Client: How does a binder grip a site that mixes greasy side chains with acidic ones, which are costly to shield from water? The target is an Activator of Hsp90 ATPase homologue 1/2-like C-terminal domain-containing protein: MSTQPGETETGSIEISRVINAPAERIYNAFLDADALGKFSPPAGYTATYDHVEPEIGGTYHGTFTALETKESHSFGGEYVELMPHKRIVQSDQFETDTPEMQSVMTVTITLEEVEDSTTVTVRQEGIPKPIPEEDAATGWGMSLENLARLVEFPEAE

The starting design is a 94-residue helical minibinder: HEEEEEEEEEEEVRAALSFFSSLLIRLVFAAIFNPNNKTVLDKAFEYLIKIYESLERLLDSVENPEIREEIRSFMFRVLRSLAYVQEKKEELEQ

Backbone model:
């Protein structure tokens, strides 16, 4: 999906990764607080999700904490679309007093399963201007790498 | 044999860039969420400079054009982050 520059001063990215797991397992991981805590943080962060209510209009809330600095930032949003094993659309927003960081983002996760593999595509729109798009893309890349490790090796959790 | 060693060097360079990318993101976010904290901004700026200097040395040691372009692209990311942090530091001086 190409970006559409326009009246907003926010960024957008889209990245994809092939994960050797069924779409159902990936879909469920995106909607599970414990799984999200394991895979979502980029390298150097830990994550805690205090709730994930996976239903249209349900909400979620998470916090990333940097290991070295112990600085944290929180975020949350609501589920806008849930198509089982195929698509998740959710809003997201940082909890912050910094006005330029308050734009509401949209995260679209699309799953396309072919045989034993699933192409996971993440599109993030409305990225606050201070966050370089390249950094957002790198962060999602790290999250998707973690997700692959979590779901491709389904040992007891 | 020589090809295998070159691939190992390229993988190590890319692992270093991945490490610096993770650190860059954390420094930028520290500044973004603490724009009125001089100590945080000063430290972020200091560490971003150190990353840039490390990348300069890395660039000088690599001949592969594709890897050099990756390093240079990352150096531009660091420069943009430095500009952001400097802007916030200047706002505190007002």
């Amino acid at each position: 999906m190409s970006t559409q520059p326009g009246e907003t001063e926010t960024g957008s990215i889209e990245i994809s990764r092939v994960i050797n797991a069924p779409a159902e397992r990936i879909y469920n991981a995106f909607l599970d607080a414990d799984a999200l805590g394991k895979f979502s943080p980029p390298a150097g962060y830990t994550a805690t999700y205090d709730h994930v209510e996976p239903e249209i209009g349900g909400t979620y809330h998470g916090t990333f904490t940097a290991l070295e600095t112990k600085e944290s930032h929180s975020f949350g949003g609501e589920y806008v679309e849930l198509m089982p094993h195929k698509r998740i659309v959710q809003s997201d927003q940082f909890e912050t007093d910094t006005p330029e960081m308050q734009s509401v983002m949209t995260v679209t996760i699309t799953l396309e399963e072919v045989e034993d593999s699933t192409t996971v595509t993440v599109r993030q729109e409305g990225i606050p201007k201070p966050i370089p798009e390249e950094d957002a893309a790198t962060g999602w890349g790290m999250s998707l790498e973690n997700l692959a490790r979590l779901v491709e090796f389904p040992e007891a959790e | 044999h020589e090809e295998e060693e070159e691939e190992e060097e390229e993988e190590e360079v890319r692992a270093a860039l991945s490490f610096f990318s993770s650190l860059l993101i954390r420094l930028v976010f520290a500044a973004i969420f603490n724009p009125n904290n001089k100590t945080v901004l000063d430290k972020a700026f200091e560490y971003l400079i150190k990353i840039y200097e490390s990348l300069e040395r890395l660039l000088d040691s690599v001949e592969n054009p594709e890897i050099r372009e990756e390093i240079r692209s990352f150096m531009f990311r660091v420069l943009r982050s430095l500009a952001y942090v400097q802007e916030k530091k200047e706002e505190l001086e007002q």

Consultant: Every structure and binding effect here is computed rather than measured.

Client: Does the I32D variant outperform the starting design?

Consultant: No, it is predicted to underperform badly. Ile32, on binder helix 1, rests against target Met101 and Pro130. Aspartate leaves no reliable binding pose, probably because it brings charge into a nonpolar patch.

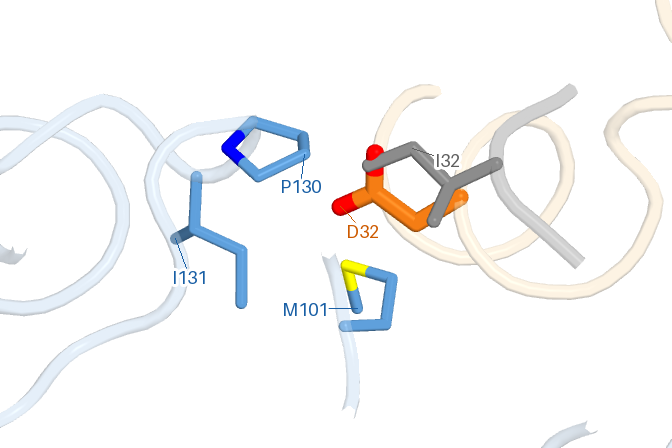
I32D near target Met101, Pro130 and Ile131, with the old side chain gray, the new one orange and target residues blue. In every panel, a dashed line is a polar contact in that particular model; the text counts only contacts that most of the models share.

Client: Is I32K likely to harm binding?

Consultant: Yes, severe harm is predicted. Again no convincing complex emerges. Since both charges fail, the patch around target Met101 seems to need a hydrophobic partner.

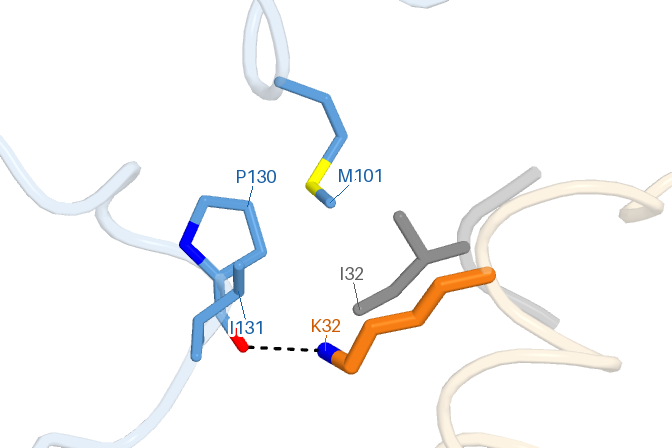
I32K near target Met101, Pro130 and Ile131.

Client: Is V28W with F29Q better, worse or the same?

Consultant: Far worse, by prediction. Binder Val28 only grazes target Pro130, while binder Phe29 lies against target His73, Phe94 and Ile131. The variant has no dependable pose, and either added bulk or added polarity could be responsible.

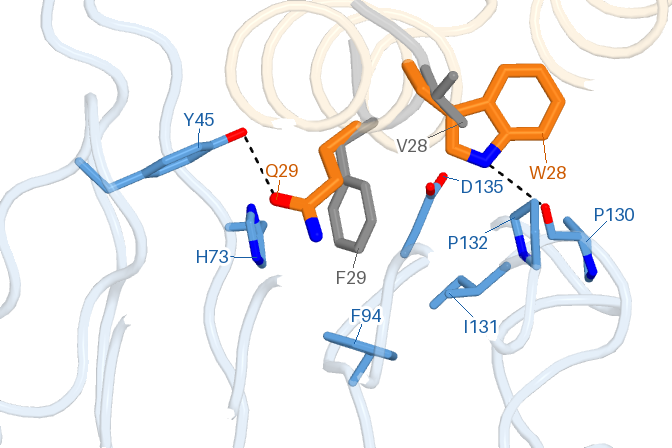
V28W and F29Q near target His73, Phe94, Pro130 and Ile131.

Client: How would you sort R80Y: stronger binder, weaker binder or no change?

Consultant: A weaker binder, as modelled. Arg80, on binder helix 3, brushes target Glu134. Tyrosine instead meets target Pro132 and hydrogen-bonds to the backbone of target Lys129. Losing a positive charge beside an acidic surface may outweigh those gains.

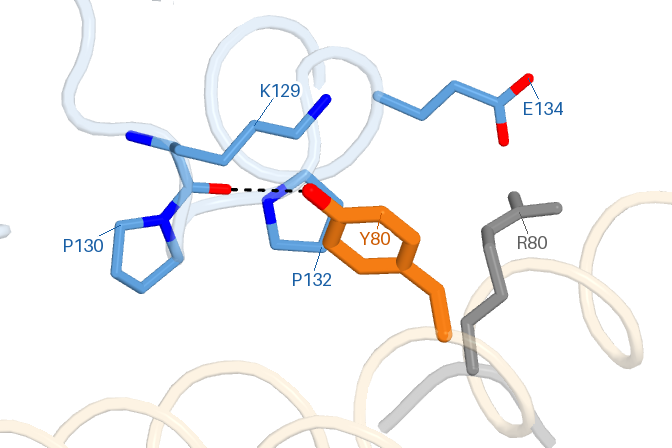
R80Y near target Lys129, Pro132 and Glu134.

Client: Does it bind better with L23M and F29P?

Consultant: No, predicted binding is worse. Binder position 23 has no lasting target contact either way. Binder Pro29 gives up the ring's packing and just skims target Tyr45, while binder Arg26 loses target Ala43 and Gly44. Proline may distort helix 1, though its effect is not isolated.

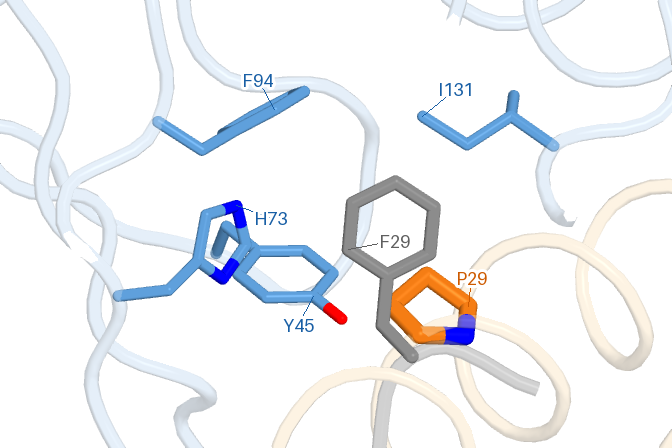
F29P near target Tyr45, His73, Phe94 and Ile131.

Client: Is L24K harmful or helpful?

Consultant: Helpful, the prediction says, and it replaces the start as the running best. Binder Leu24 hardly reaches target Asp135, whereas lysine forms a salt bridge with it. That pairing from helix 1 apparently pays, even though binder Arg77 loses its bridges to target Glu134 and Asp135.

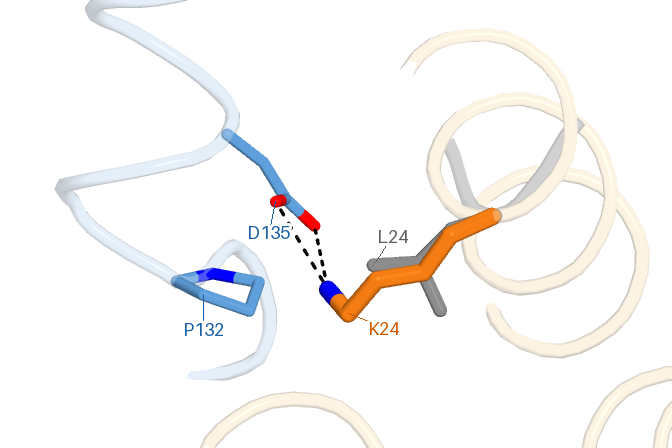
L24K near target Pro132 and Asp135.

Client: Does adding R26K outperform that running best?

Consultant: No, it is predicted to fall far short. Binder Arg26 lies along target Gly44 and Tyr45 and hydrogen-bonds to the backbone of target Ala43. Lysine retains only the Gly44 contact, suggesting that arginine's broad, flat guanidinium supplies more than charge.

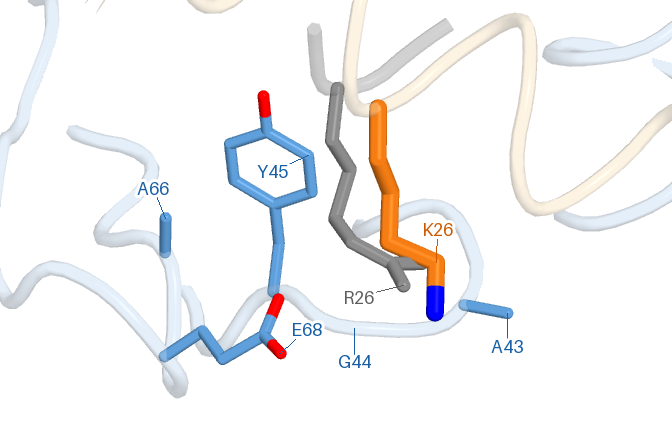
R26K near target Ala43, Gly44 and Tyr45.

Client: Is F33H likely to be harmful?

Consultant: Yes, a large loss is expected. Binder Phe33 nestles against target His73, Phe94 and Met101. Histidine keeps both aromatic neighbours but loses the methionine, so a smaller, more polar ring seems a poor match.

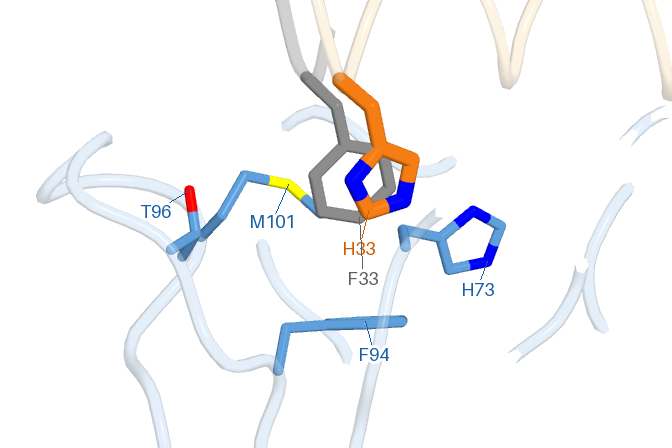
F33H near target His73, Phe94 and Met101.

Client: Is R26F with F33K better, worse or the same?

Consultant: Worse, as computed. Binder Phe26 contacts target Tyr45, Ala66 and Thr69 but lacks arginine's hydrogen bond. Binder Lys33 trades aromatic packing for hydrogen bonds with target Ser72, His73 and Thr98, and binder Lys88 loses its bridge to target Glu100. Neither mutation can be blamed alone.

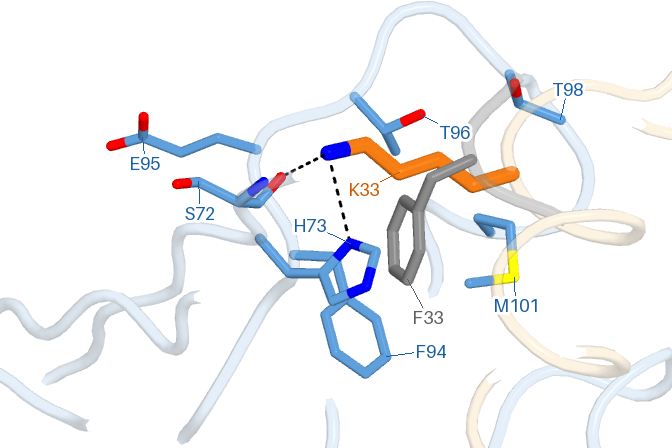
F33K near target Ser72, His73, Phe94 and Thr98.

Client: Where does S22A with R77N belong: stronger, weaker or unchanged?

Consultant: Predicted stronger, so both mutations join L24K in the running best. Binder Ala22 keeps serine's contact with target Met142 and adds target Ala43. Binder Asn77 leans on target Glu134 as arginine does, and binder Val28 gains target Pro132. Alanine favors helices and may suit those nonpolar neighbours, but the credit belongs to the pair.

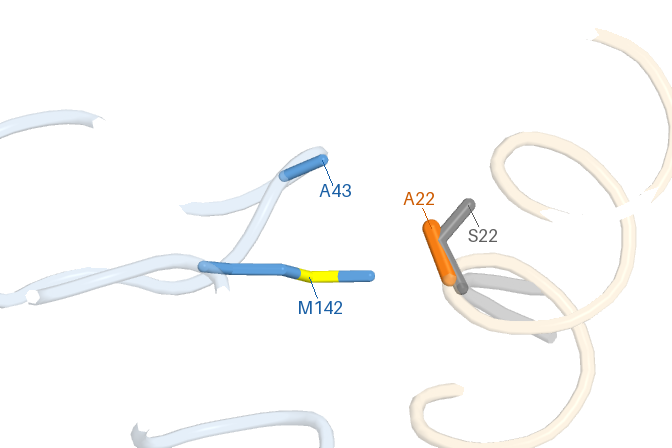
S22A near target Ala43 and Met142.

Client: Does it bind better with F29S?

Consultant: No, modelled binding is about the same, and the mutation is not kept. Serine gives up the ring's contacts with target Phe94 and Ile131, while binder Lys24 gains a bridge to target Glu134, perhaps compensating. In this background the ring appears dispensable.

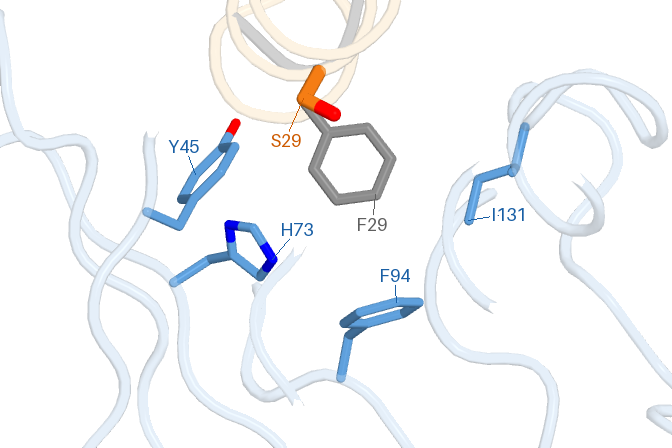
F29S near target Tyr45, Phe94 and Ile131.

Client: Is S21Y harmful or helpful?

Consultant: Neither, by prediction, so binder Ser21 stays. Serine scarcely meets target Thr138 and Met142, whereas tyrosine settles against target Asp135 and Thr138. Binder Val28 loses target Pro132, however, which may cancel the gain.

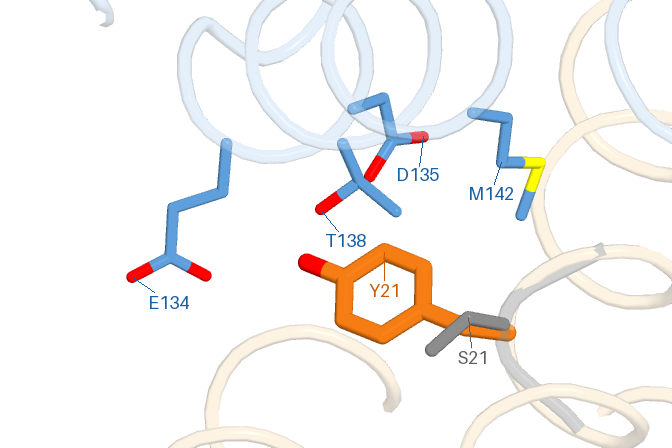
S21Y near target Asp135, Thr138 and Met142.

Client: Does the I32W variant outperform the running best?

Consultant: No, it is expected to underperform. Tryptophan keeps target Met101, Pro130 and Ile131, adds Pro132 and Asp135, and hydrogen-bonds to the Pro130 backbone. But binder Ile25 shifts off target Asp135 and Thr138, and binder Val28 loses target Pro132. The large ring seems to displace its neighbours.

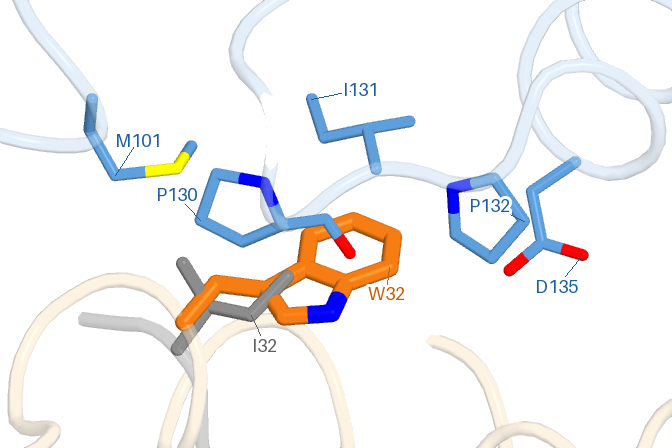
I32W near target Met101, Pro130, Pro132 and Asp135.

Client: Is K24L with I25Y likely to be harmful?

Consultant: Yes, the predicted harm is large. Binder Tyr25 spreads across target Pro42, Tyr45, Asp135, Gly139 and Met142, but binder Leu24 cannot form the salt bridge to Asp135. That loss is a plausible cause, though this pair alone cannot establish it.

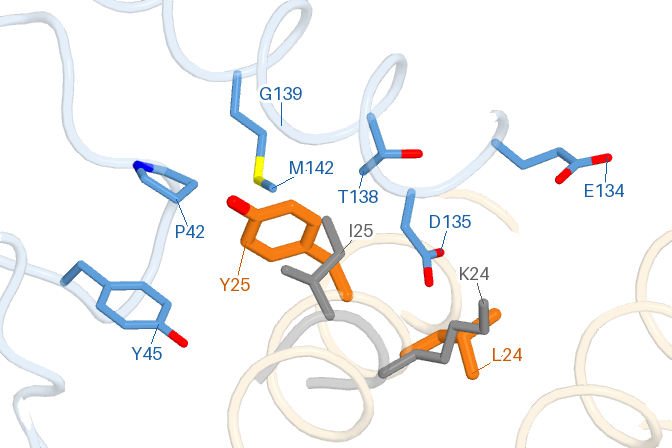
K24L and I25Y near target Pro42, Tyr45, Asp135 and Met142.

Client: Is K24I better, worse or the same?

Consultant: Far worse, as modelled. Isoleucine removes the charge that pairs with target Asp135, and no trustworthy pose remains. This single mutation supports the importance of binder Lys24.

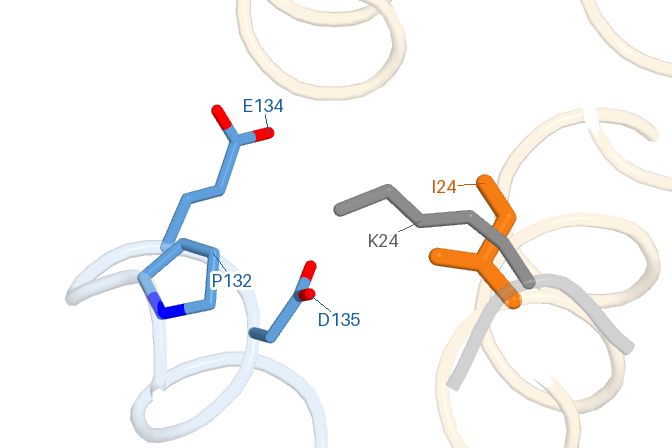
K24I near target Pro132, Glu134 and Asp135.

Client: Which bin takes A22W: stronger, weaker or no change?

Consultant: Much weaker, by prediction. Binder Ala22 fits against target Ala43 and Met142. Tryptophan keeps Ala43 but exchanges Met142 for target Gly44, suggesting there is too little room for it in alanine's place.

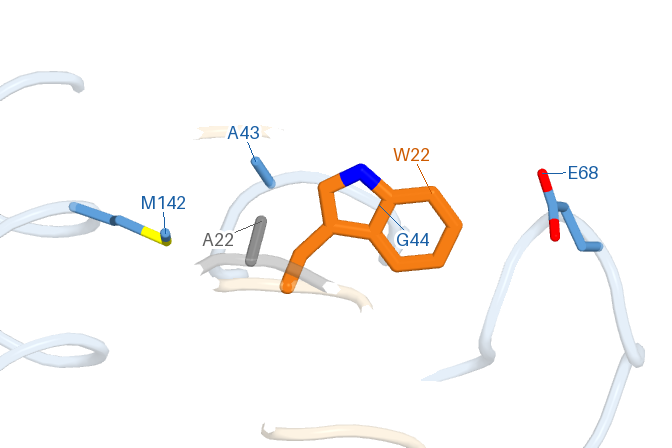
A22W near target Ala43, Gly44 and Met142.

Client: Does it bind better with I25Y alone?

Consultant: Yes, predicted binding improves, making this the running best. Tyrosine retains isoleucine's contacts with target Asp135 and Thr138 and extends to Pro42, Tyr45, Gly139 and Met142, plausibly filling that surface more completely. Binder Lys24 adds a bridge to target Glu134, and binder Lys43 gains one to target Glu68. The earlier pair differs only by K24L, which points to that mutation as the cause of its setback.

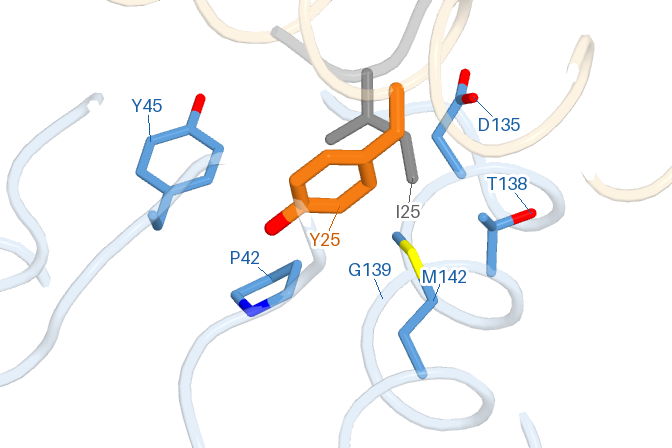
I25Y near target Pro42, Tyr45, Thr138 and Met142.

Client: Which design is best overall?

Consultant: The one carrying S22A, L24K, I25Y and R77N, which has a confidently modelled interface and is predicted to bind far better than the start: HEEEEEEEEEEEVRAALSFFSALKYRLVFAAIFNPNNKTVLDKAFEYLIKIYESLERLLDSVENPEIREEIRSFMFNVLRSLAYVQEKKEELEQ

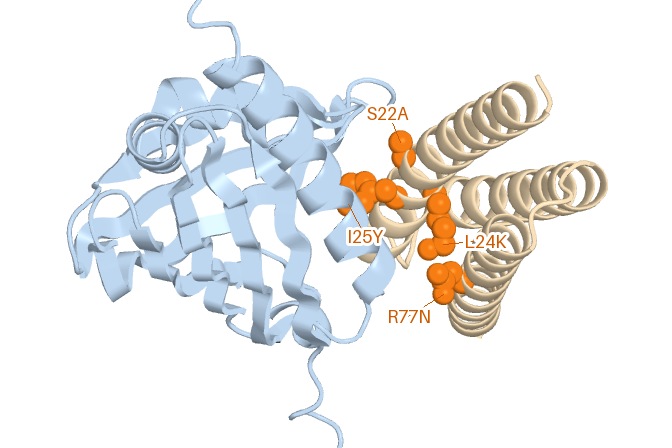
The final complex, with the target pale blue, the binder pale orange and side chains that differ from the start as orange spheres.

Client: What does this target want from a binder?

Consultant: The predictions favor an interface carried by binder helix 1. They favor a small residue at 22 beside target Ala43 and Met142, lysine at 24 for target Glu134 and Asp135, and tyrosine at 25 reaching target Pro42 and Tyr45. Isoleucine at 32 and phenylalanine at 33 suit the nonpolar patch around target Met101. Arginine is preferred to lysine at binder position 26, although it is not among the final design's main contacts, while position 29 tolerates serine.

On the other helices, binder Lys43, Arg80 and Lys88 pair with target Glu68, Glu134 and Glu100, respectively. The predictions argue against charge at binder position 32, histidine at 33, tryptophan at 22 or 32, and giving up the positive charge at 24 or 80. Extra contacts seem to help most when the key charge pairs and neighbouring packing survive.